# Reading a nanobody interface on a STAS/SEC14 domain protein

The surface this nanobody covers combines β-strands near the target's N-terminus, a short loop and one face of a neighbouring helix. It offers backbone groups for hydrogen bonding, hydrophobic side chains and a scattering of charges. The target is a STAS/SEC14 domain-containing protein from Sphingomonadaceae.

Target sequence: MFELSYDPKRVLLHVVQRGYWSLPVFRDFEAAFLKIHAEIRRTHRHYRVLADCRDYAVQSAEVGEAFASLFTKLMAENHGHYAILAASALNKLQAKRAIPQPNVQVFTDQDAAMAWLFEPGSLPD

Starting nanobody: QVQLVESGGGMVQPGGSLRLSCAASGFISFNAKESWVRRAPGKGPEWVSTIRVFEGDTSYADSVKGRFTISRDNAKNTLYLQMNSLKPEDTALYYCARVNTSSSLGEKVHWGQGTQVTVSS

The predicted pose of the binder on its target:
Amino acid sequence: MFELSYDPKRVLLHVVQRGYWSLPVFRDFEAAFLKIHAEIRRTHRHYRVLADCRDYAVQSAEVGEAFASLFTKLMAENHGHYAILAASALNKLQAKRAIPQPNVQVFTDQDAAMAWLFEPGSLPD
Amino acid sequence: QVQLVESGGGMVQPGGSLRLSCAASGFISFNAKESWVRRAPGKGPEWVSTIRVFEGDTSYADSVKGRFTISRDNAKNTLYLQMNSLKPEDTALYYCARVNTSSSLGEKVHWGQGTQVTVSS
């Protein structure tokens, strides 16, 4: 399951990812994310993301590869701060190792994620 | 916190036109819908039109098809209702509403305060 919601005032996309996904569920998420990405970018070159993955399971290799492809495409255009909420410190360390982009950080504390999302430079030029 | 504020109501003669606006703030779920609903004197609420915020597809009550157009300016976060060929039976208090959907909390409906439209000769 997933949810997407956007706050135009804060230029913030909130993403919730839960459970173990089939490829069709991933494709629904991909379509939704690409559409909202394009809509936000009609008025903002970059936007902030809070991705709540605290209930997100380890995915299959197929979904994981498809996700990496989507993520690469999105980060080519969006350089705003992208915060991922993980359930544990071990998950945080593993996720950070797998995601090298400097505008992406992994947190276990939502308040720390929110503080980082609104730092100066969180929306580059 | 979602807030919706309608404007653009007024008095107009039959056959005239008005454009209603609904200034919106707060979070918008991806599946969010925004609607116009009207309440005529002595009647219950009547659904007029709906737009899906991010998908952009629209629907209309039969009584307004071809005369009313719903639209949304996502950059301004503003919903519109263009009302043409107005009739006395279109006289009502017009409300905008947003339905946000969450898998954990279900549907949440947010209402504006309404703007009055009066069509009389």

All structures and outcomes here are computed rather than measured, with binding judged from predicted complexes. Residues are numbered sequentially along each chain, without an antibody numbering scheme.

In the starting model, binder I28 and F30 in CDR1 form backbone-to-backbone hydrogen bonds with target Y6 and L4, respectively. Binder F54 in CDR2 rests against target I36, and binder S103 in CDR3 hydrogen bonds to target E3. Each variant is made from, and compared with, the best design so far, called the parent sequence.

## 1. F27→Y and E55→D

Binder F27, which lies against target Y6 and D7, gains a hydroxyl, while binder E55, which grazes target K35, is shortened. With both mutations, the complex is predicted to form far less readily.

The variant cannot be placed reliably on the target, so contacts offer no explanation and neither mutation can be singled out. The parent sequence stays.

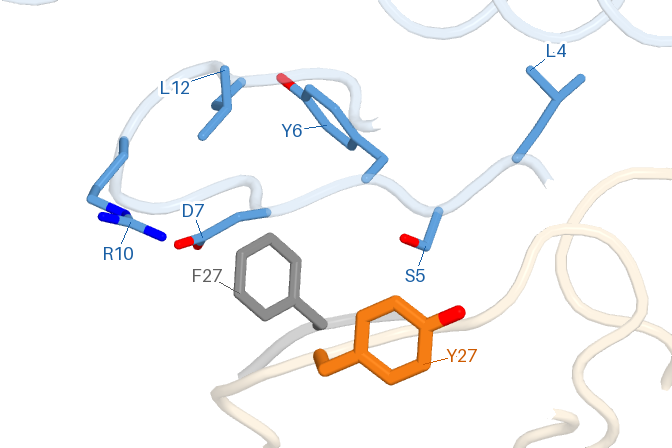
Binder F27→Y, with the variant laid onto the parent's pose near target Y6, D7 and L12, showing the old side chain in gray, the new one in orange and target residues in blue. Only one of the repeated predictions is pictured each time, with dashes for its possible hydrogen bonds; the text goes by what most predictions agree on, which may be fewer bonds.

## 2. F30→P

Binder F30 bonds to the backbone of target L4 and sets its ring among target L4, A32 and I36. The modelled grip of the F30→P variant loosens greatly.

No dependable binding arrangement emerges. Proline lacks an amide hydrogen, restricts the backbone and cannot reach as far as phenylalanine, so it may spoil both the pairing and the packing. F30 is retained.

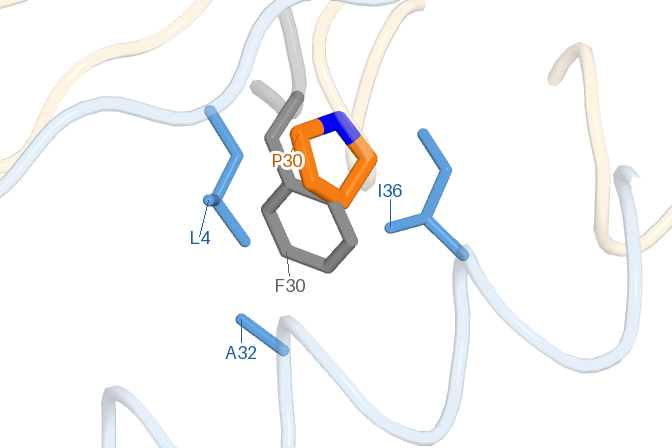
Binder F30→P beside target L4, A32 and I36.

## 3. G26→K and F27→I

Binder G26 only brushes target Y6 and P8, while binder F27 contacts target Y6 and D7. If G26→K and F27→I are made, the nanobody is expected to bind much worse.

Its position on the target becomes uncertain. Losing glycine's flexibility could distort CDR1, but that cannot be separated from the added charge or the isoleucine. Both mutations are dropped.

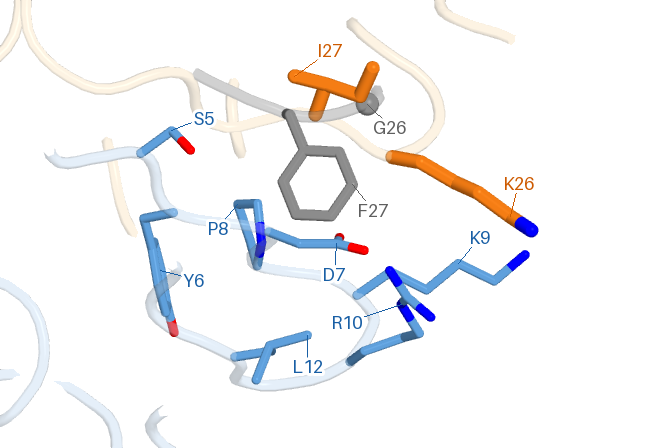
Binder G26→K and F27→I, with the variant laid onto the parent's pose near target Y6, D7 and P8.

## 4. F30→W and S102→D

Binder F30, nestled among target L4, A32 and I36, receives a larger ring system, and binder S102, at the fringe of target E3, becomes acidic. The complex is predicted to form less readily.

The model settles on no trustworthy placement. Tryptophan might crowd the hydrophobic patch, or aspartate might repel target E3, but the pair does not distinguish these ideas. The parent sequence is unchanged.

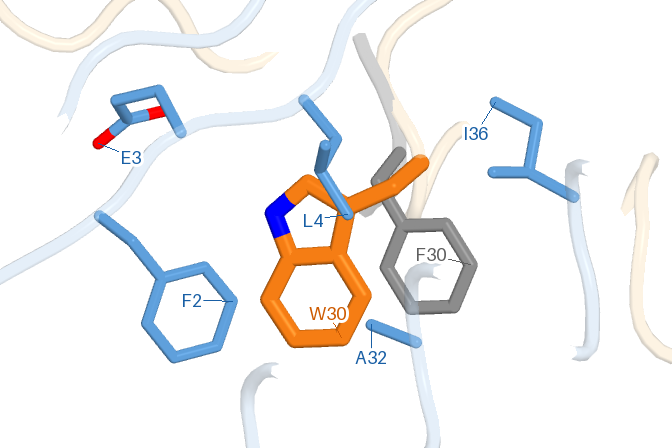
Binder F30→W with target F2, E3, L4, A32 and I36.

## 5. S103→H

Binder S103 hydrogen bonds to target E3 through both its backbone and its side chain. The predicted grip of the S103→H variant neither tightens nor loosens appreciably.

H103 keeps the backbone bond and lies against target M1 and E3, but the side-chain bond is gone. The added packing may roughly repay that loss. Serine stays in the parent sequence.

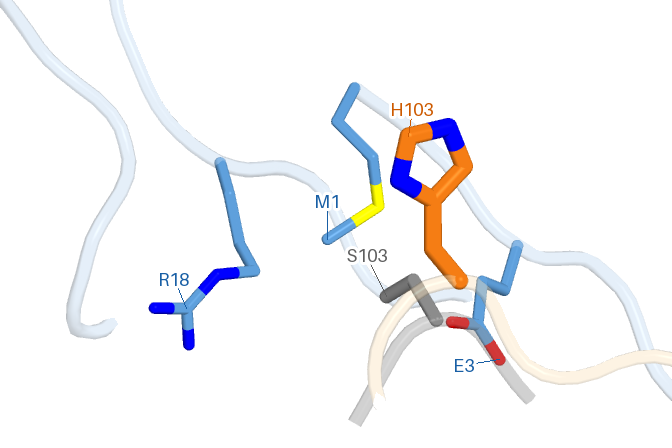
Binder S103→H near target M1, E3 and R18.

## 6. S103→L

The same binder serine, with its hydrogen bonds to target E3, now becomes leucine. With this mutation, the nanobody is predicted to bind better.

L103 preserves the backbone bond and contacts target M1, E3, V16 and R18. Even charged residues such as glutamate and arginine have nonpolar stems, and together with methionine and valine these probably make a surface that suits leucine better than the more polar histidine. S103→L enters the parent sequence.

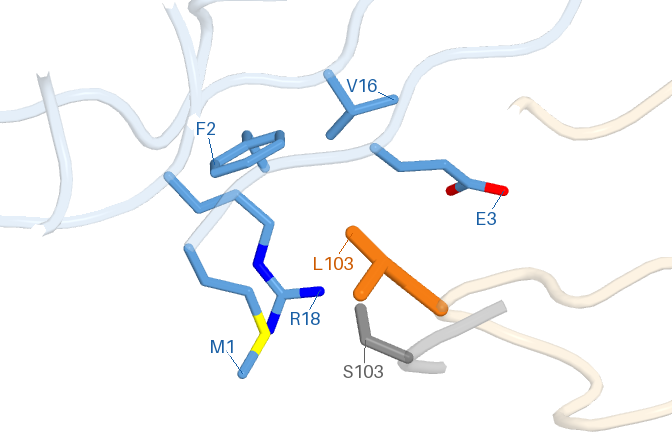
Binder S103→L among target M1, E3, V16 and R18.

## 7. L103→D

Binder L103 covers target M1, E3, V16 and R18. If it becomes aspartate, similar in shape but negatively charged, the complex is expected to form less readily.

D103 touches only target M1 and loses the backbone bond to E3. Elsewhere, binder F30 loses contact with target I36. Repulsion from E3 and the loss of nonpolar surface are plausible causes. Leucine is kept.

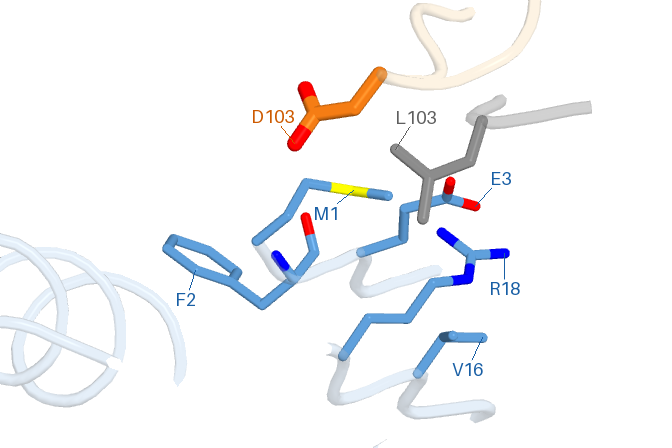
Binder L103→D with target M1, E3, V16 and R18.

## 8. F27→V

Binder F27, resting against target Y6 and D7, is replaced by a small, β-branched side chain. The computed grip of the F27→V variant tightens.

V27 contacts only target D7, so added packing at this position does not explain the gain. Valine favors extended backbone conformations and may help neighbouring binder I28 pair with target Y6. Isoleucine shares that preference, but its effect in variant 3 is entangled with G26→K. F27→V is carried forward alongside L103.

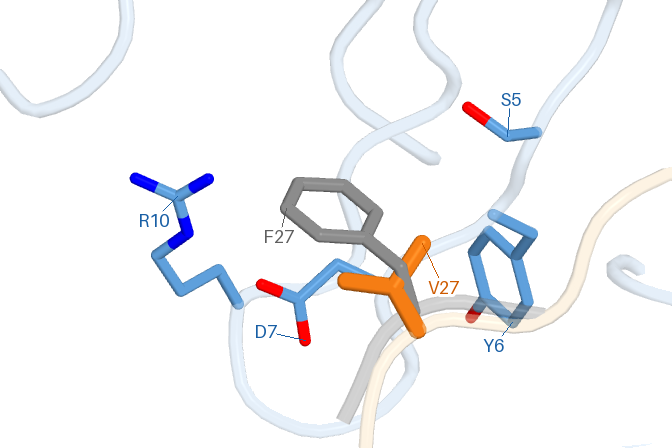
Binder F27→V beside target S5, Y6, D7 and R10.

## 9. F54→W

In the current parent sequence, binder F54 meets target Y6, I36 and E39. If F54→W is made, the nanobody is predicted to bind about equally well.

W54 touches the same residues. Binder F30 gains target F2 and loses K35, while binder L103 regains target R18, a contact absent from this parent's model. Either aromatic side chain seems able to cover the site, with no evident reward for extra size. F54 stays.

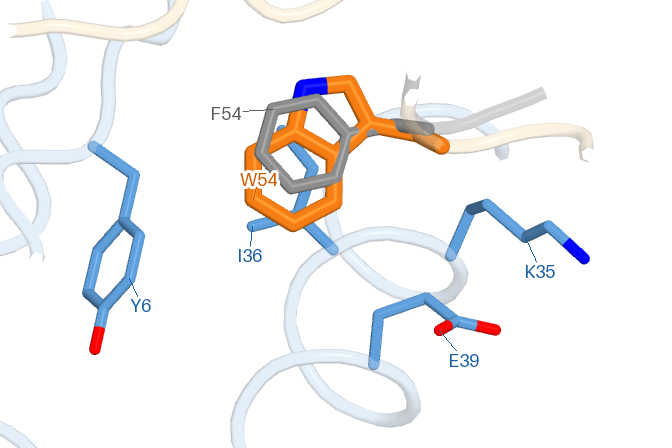
Binder F54→W against target Y6, K35, I36 and E39.

## 10. L103→W

Binder L103 now lies against target M1 and E3, with its backbone bonded to E3. If the binder undergoes L103→W, the complex is expected to form about as readily.

W103 keeps those interactions, reaches target R18 and adds a side-chain hydrogen bond to E3, while binder F54 loses target Y6. The local gains may be offset by the cost of accommodating a bulky ring. Leucine remains.

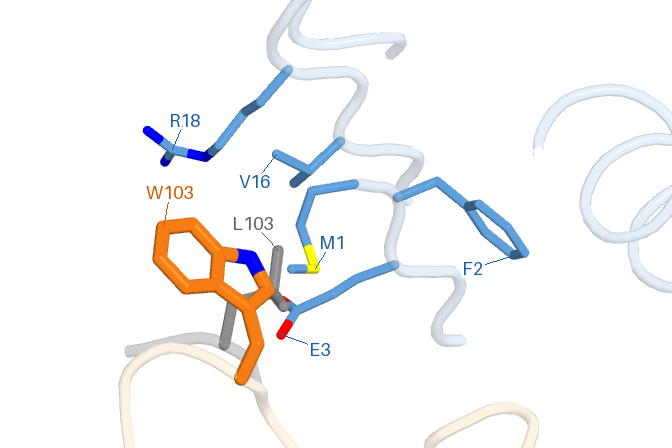
Binder L103→W near target M1, E3, V16 and R18.

## 11. N100→Q and V109→T

Binder N100 and V109 both belong to CDR3, and neither has a persistent contact with the target. The modelled grip of the variant carrying N100→Q and V109→T tightens.

The new residues make no lasting target contact either, and binder F54 loses target Y6, so contacts do not account for the improvement. An effect on the shape of CDR3 is possible, though neither mutation can be credited alone. Both join the parent sequence.

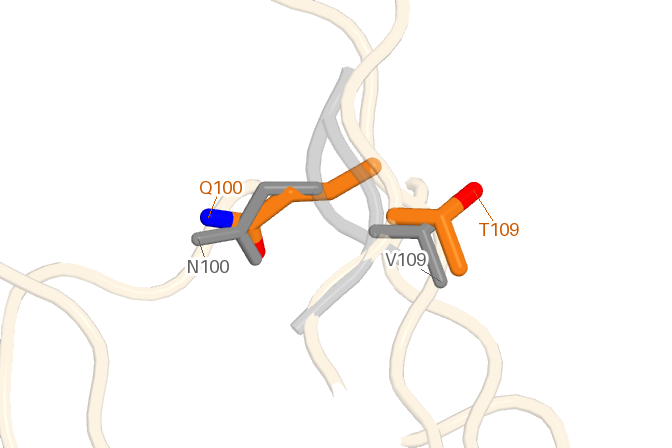
Binder N100→Q and V109→T, with no target residue close enough to be drawn.

## 12. S102→R

Binder S102 makes only glancing contact with target E3. If S102→R is made, the nanobody is expected to bind about as well as before.

R102 forms a salt bridge with target E3 and leans on target S5. An exposed ion pair often yields little, because both charges shed water and a long side chain loses freedom, and that may be the case here. Serine is retained.

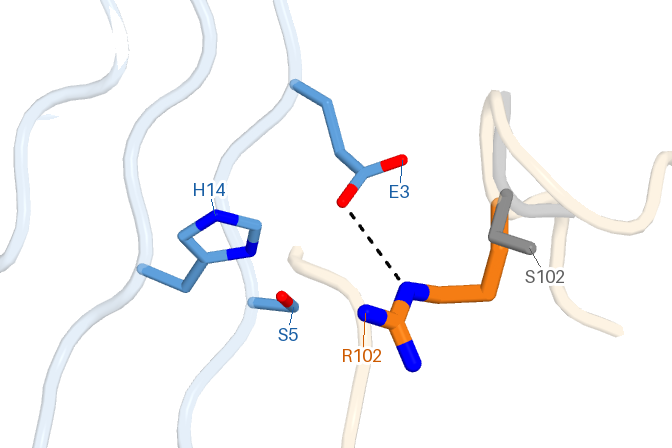
Binder S102→R with target E3, S5 and H14.

## 13. G26→D and E55→R

Binder G26 skims target Y6 and P8, and binder E55 skims target K35. With G26→D and E55→R, the complex is predicted to form far less readily.

D26 has no consistent target contact, and R55 still only grazes K35. Binder I28 and N77 gain target P8, and binder F54 regains target Y6, so the contacts explain the large decline poorly. Strain from replacing glycine, or repulsion between R55 and target K35, could contribute. Neither mutation is kept.

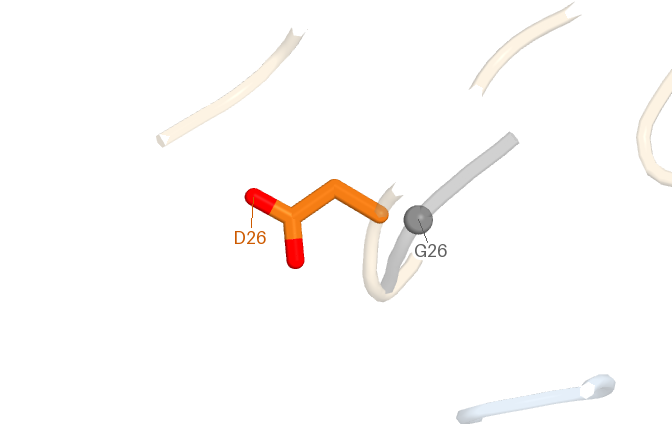
Binder G26→D, with no target residue near enough to appear.

## 14. F30→Q and E55→Q

Binder F30 now sits among target L4, A32, K35 and I36, with binder E55 at the edge of K35. When both become glutamine, the predicted grip loosens.

Q30 keeps the backbone bond to target L4 and still touches L4 and I36, but loses A32 and K35. Q55 remains marginal. A polar, flexible side chain probably fills the patch less well than a phenyl ring, although removing the charge at binder position 55 may also matter. The parent sequence stands.

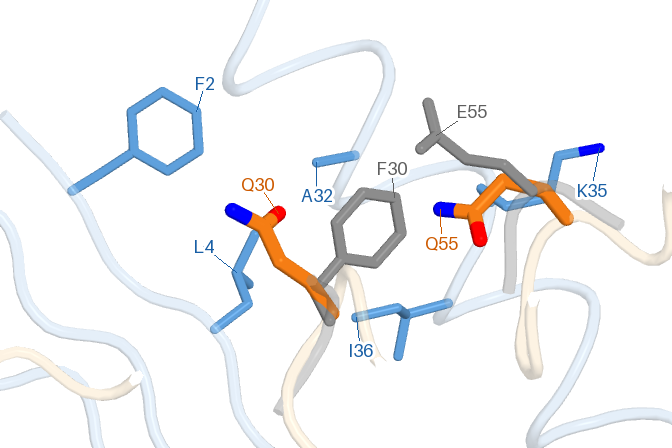
Binder F30→Q and E55→Q near target L4, A32, K35 and I36.

## 15. G26→I and F30→T

Binder G26 lightly touches target Y6 and P8, while binder F30 spans target L4 in the strand and A32, K35 and I36 in the helix. If G26→I and F30→T are made, the nanobody is predicted to bind much worse.

There is no reliable model of the bound variant to inspect. Threonine may be too short to bridge strand and helix, and isoleucine may restrict the loop, but their effects cannot be separated. Both are discarded.

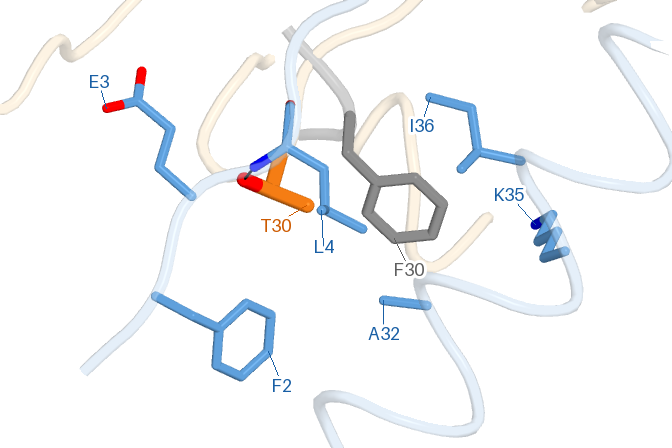
Binder F30→T with target L4, A32, K35 and I36.

## 16. V27→F

Binder V27 contacts target D7, and this mutation restores the starting residue. If the binder undergoes V27→F, the complex is expected to form less readily.

F27 spreads over target S5, Y6, D7, L12 and H14, and binder I28 and N77 gain target P8. This wider footprint does not explain the decline, but the outcome agrees with variant 8. Perhaps accommodating the ring holds CDR1 in a less favorable arrangement. Valine stays.

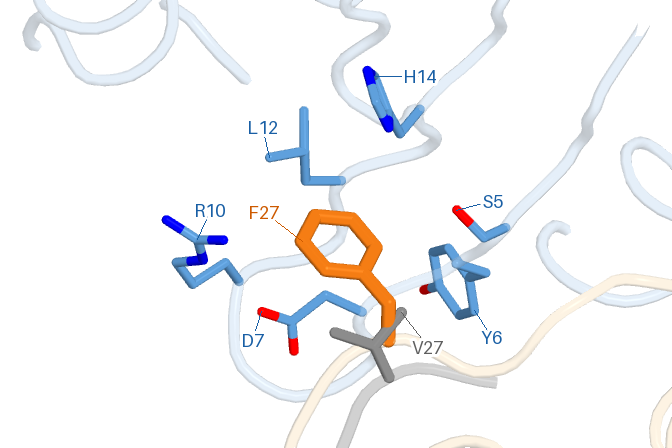
Binder V27→F among target S5, Y6, D7, L12 and H14.

## What this target wants from a binder

The best design of the series carries F27→V, N100→Q, S103→L and V109→T. Its predicted binding is far better than that of the starting nanobody, although confidence in the modelled interface is only moderate.

Final nanobody: QVQLVESGGGMVQPGGSLRLSCAASGVISFNAKESWVRRAPGKGPEWVSTIRVFEGDTSYADSVKGRFTISRDNAKNTLYLQMNSLKPEDTALYYCARVQTSLSLGEKTHWGQGTQVTVSS

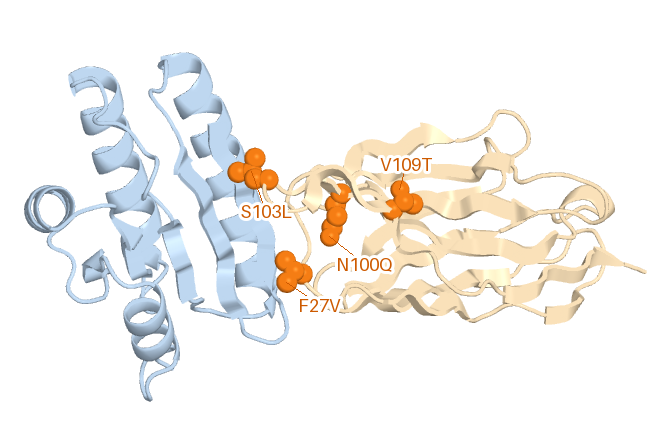
The whole final complex, with the target in pale blue, the binder in pale orange and side chains that differ from the start as orange spheres.

The predictions favor a CDR1 that pairs with the target's strand, through backbone bonds from binder I28 to target Y6 and from binder F30 to target L4. Phenylalanine at binder position 30 also bridges to target A32, K35 and I36. Every variant replacing it fares worse, though only proline is tested alone. At binder position 27, compact valine is preferred to phenylalanine despite touching less of the target.

Along the helix, binder F54 covers target I36 and E39, with tryptophan serving about equally well, and binder framework residue N74 hydrogen bonds to target E39. At binder position 103, the predictions favor a hydrophobic side chain over target M1, E3 and V16, with the backbone bond to E3 intact. Leucine is sufficient there. Binder Q100 and T109 are favored as a pair, for reasons the contacts do not reveal.

The models argue against proline at binder position 30 and aspartate at 103. They also suggest keeping binder G26 and E55, whose replacements appear only in unfavorable double mutations. Larger rings at 54 or 103 and a salt bridge from 102 bring no clear predicted gain, so an added contact is not by itself a sign of a better design.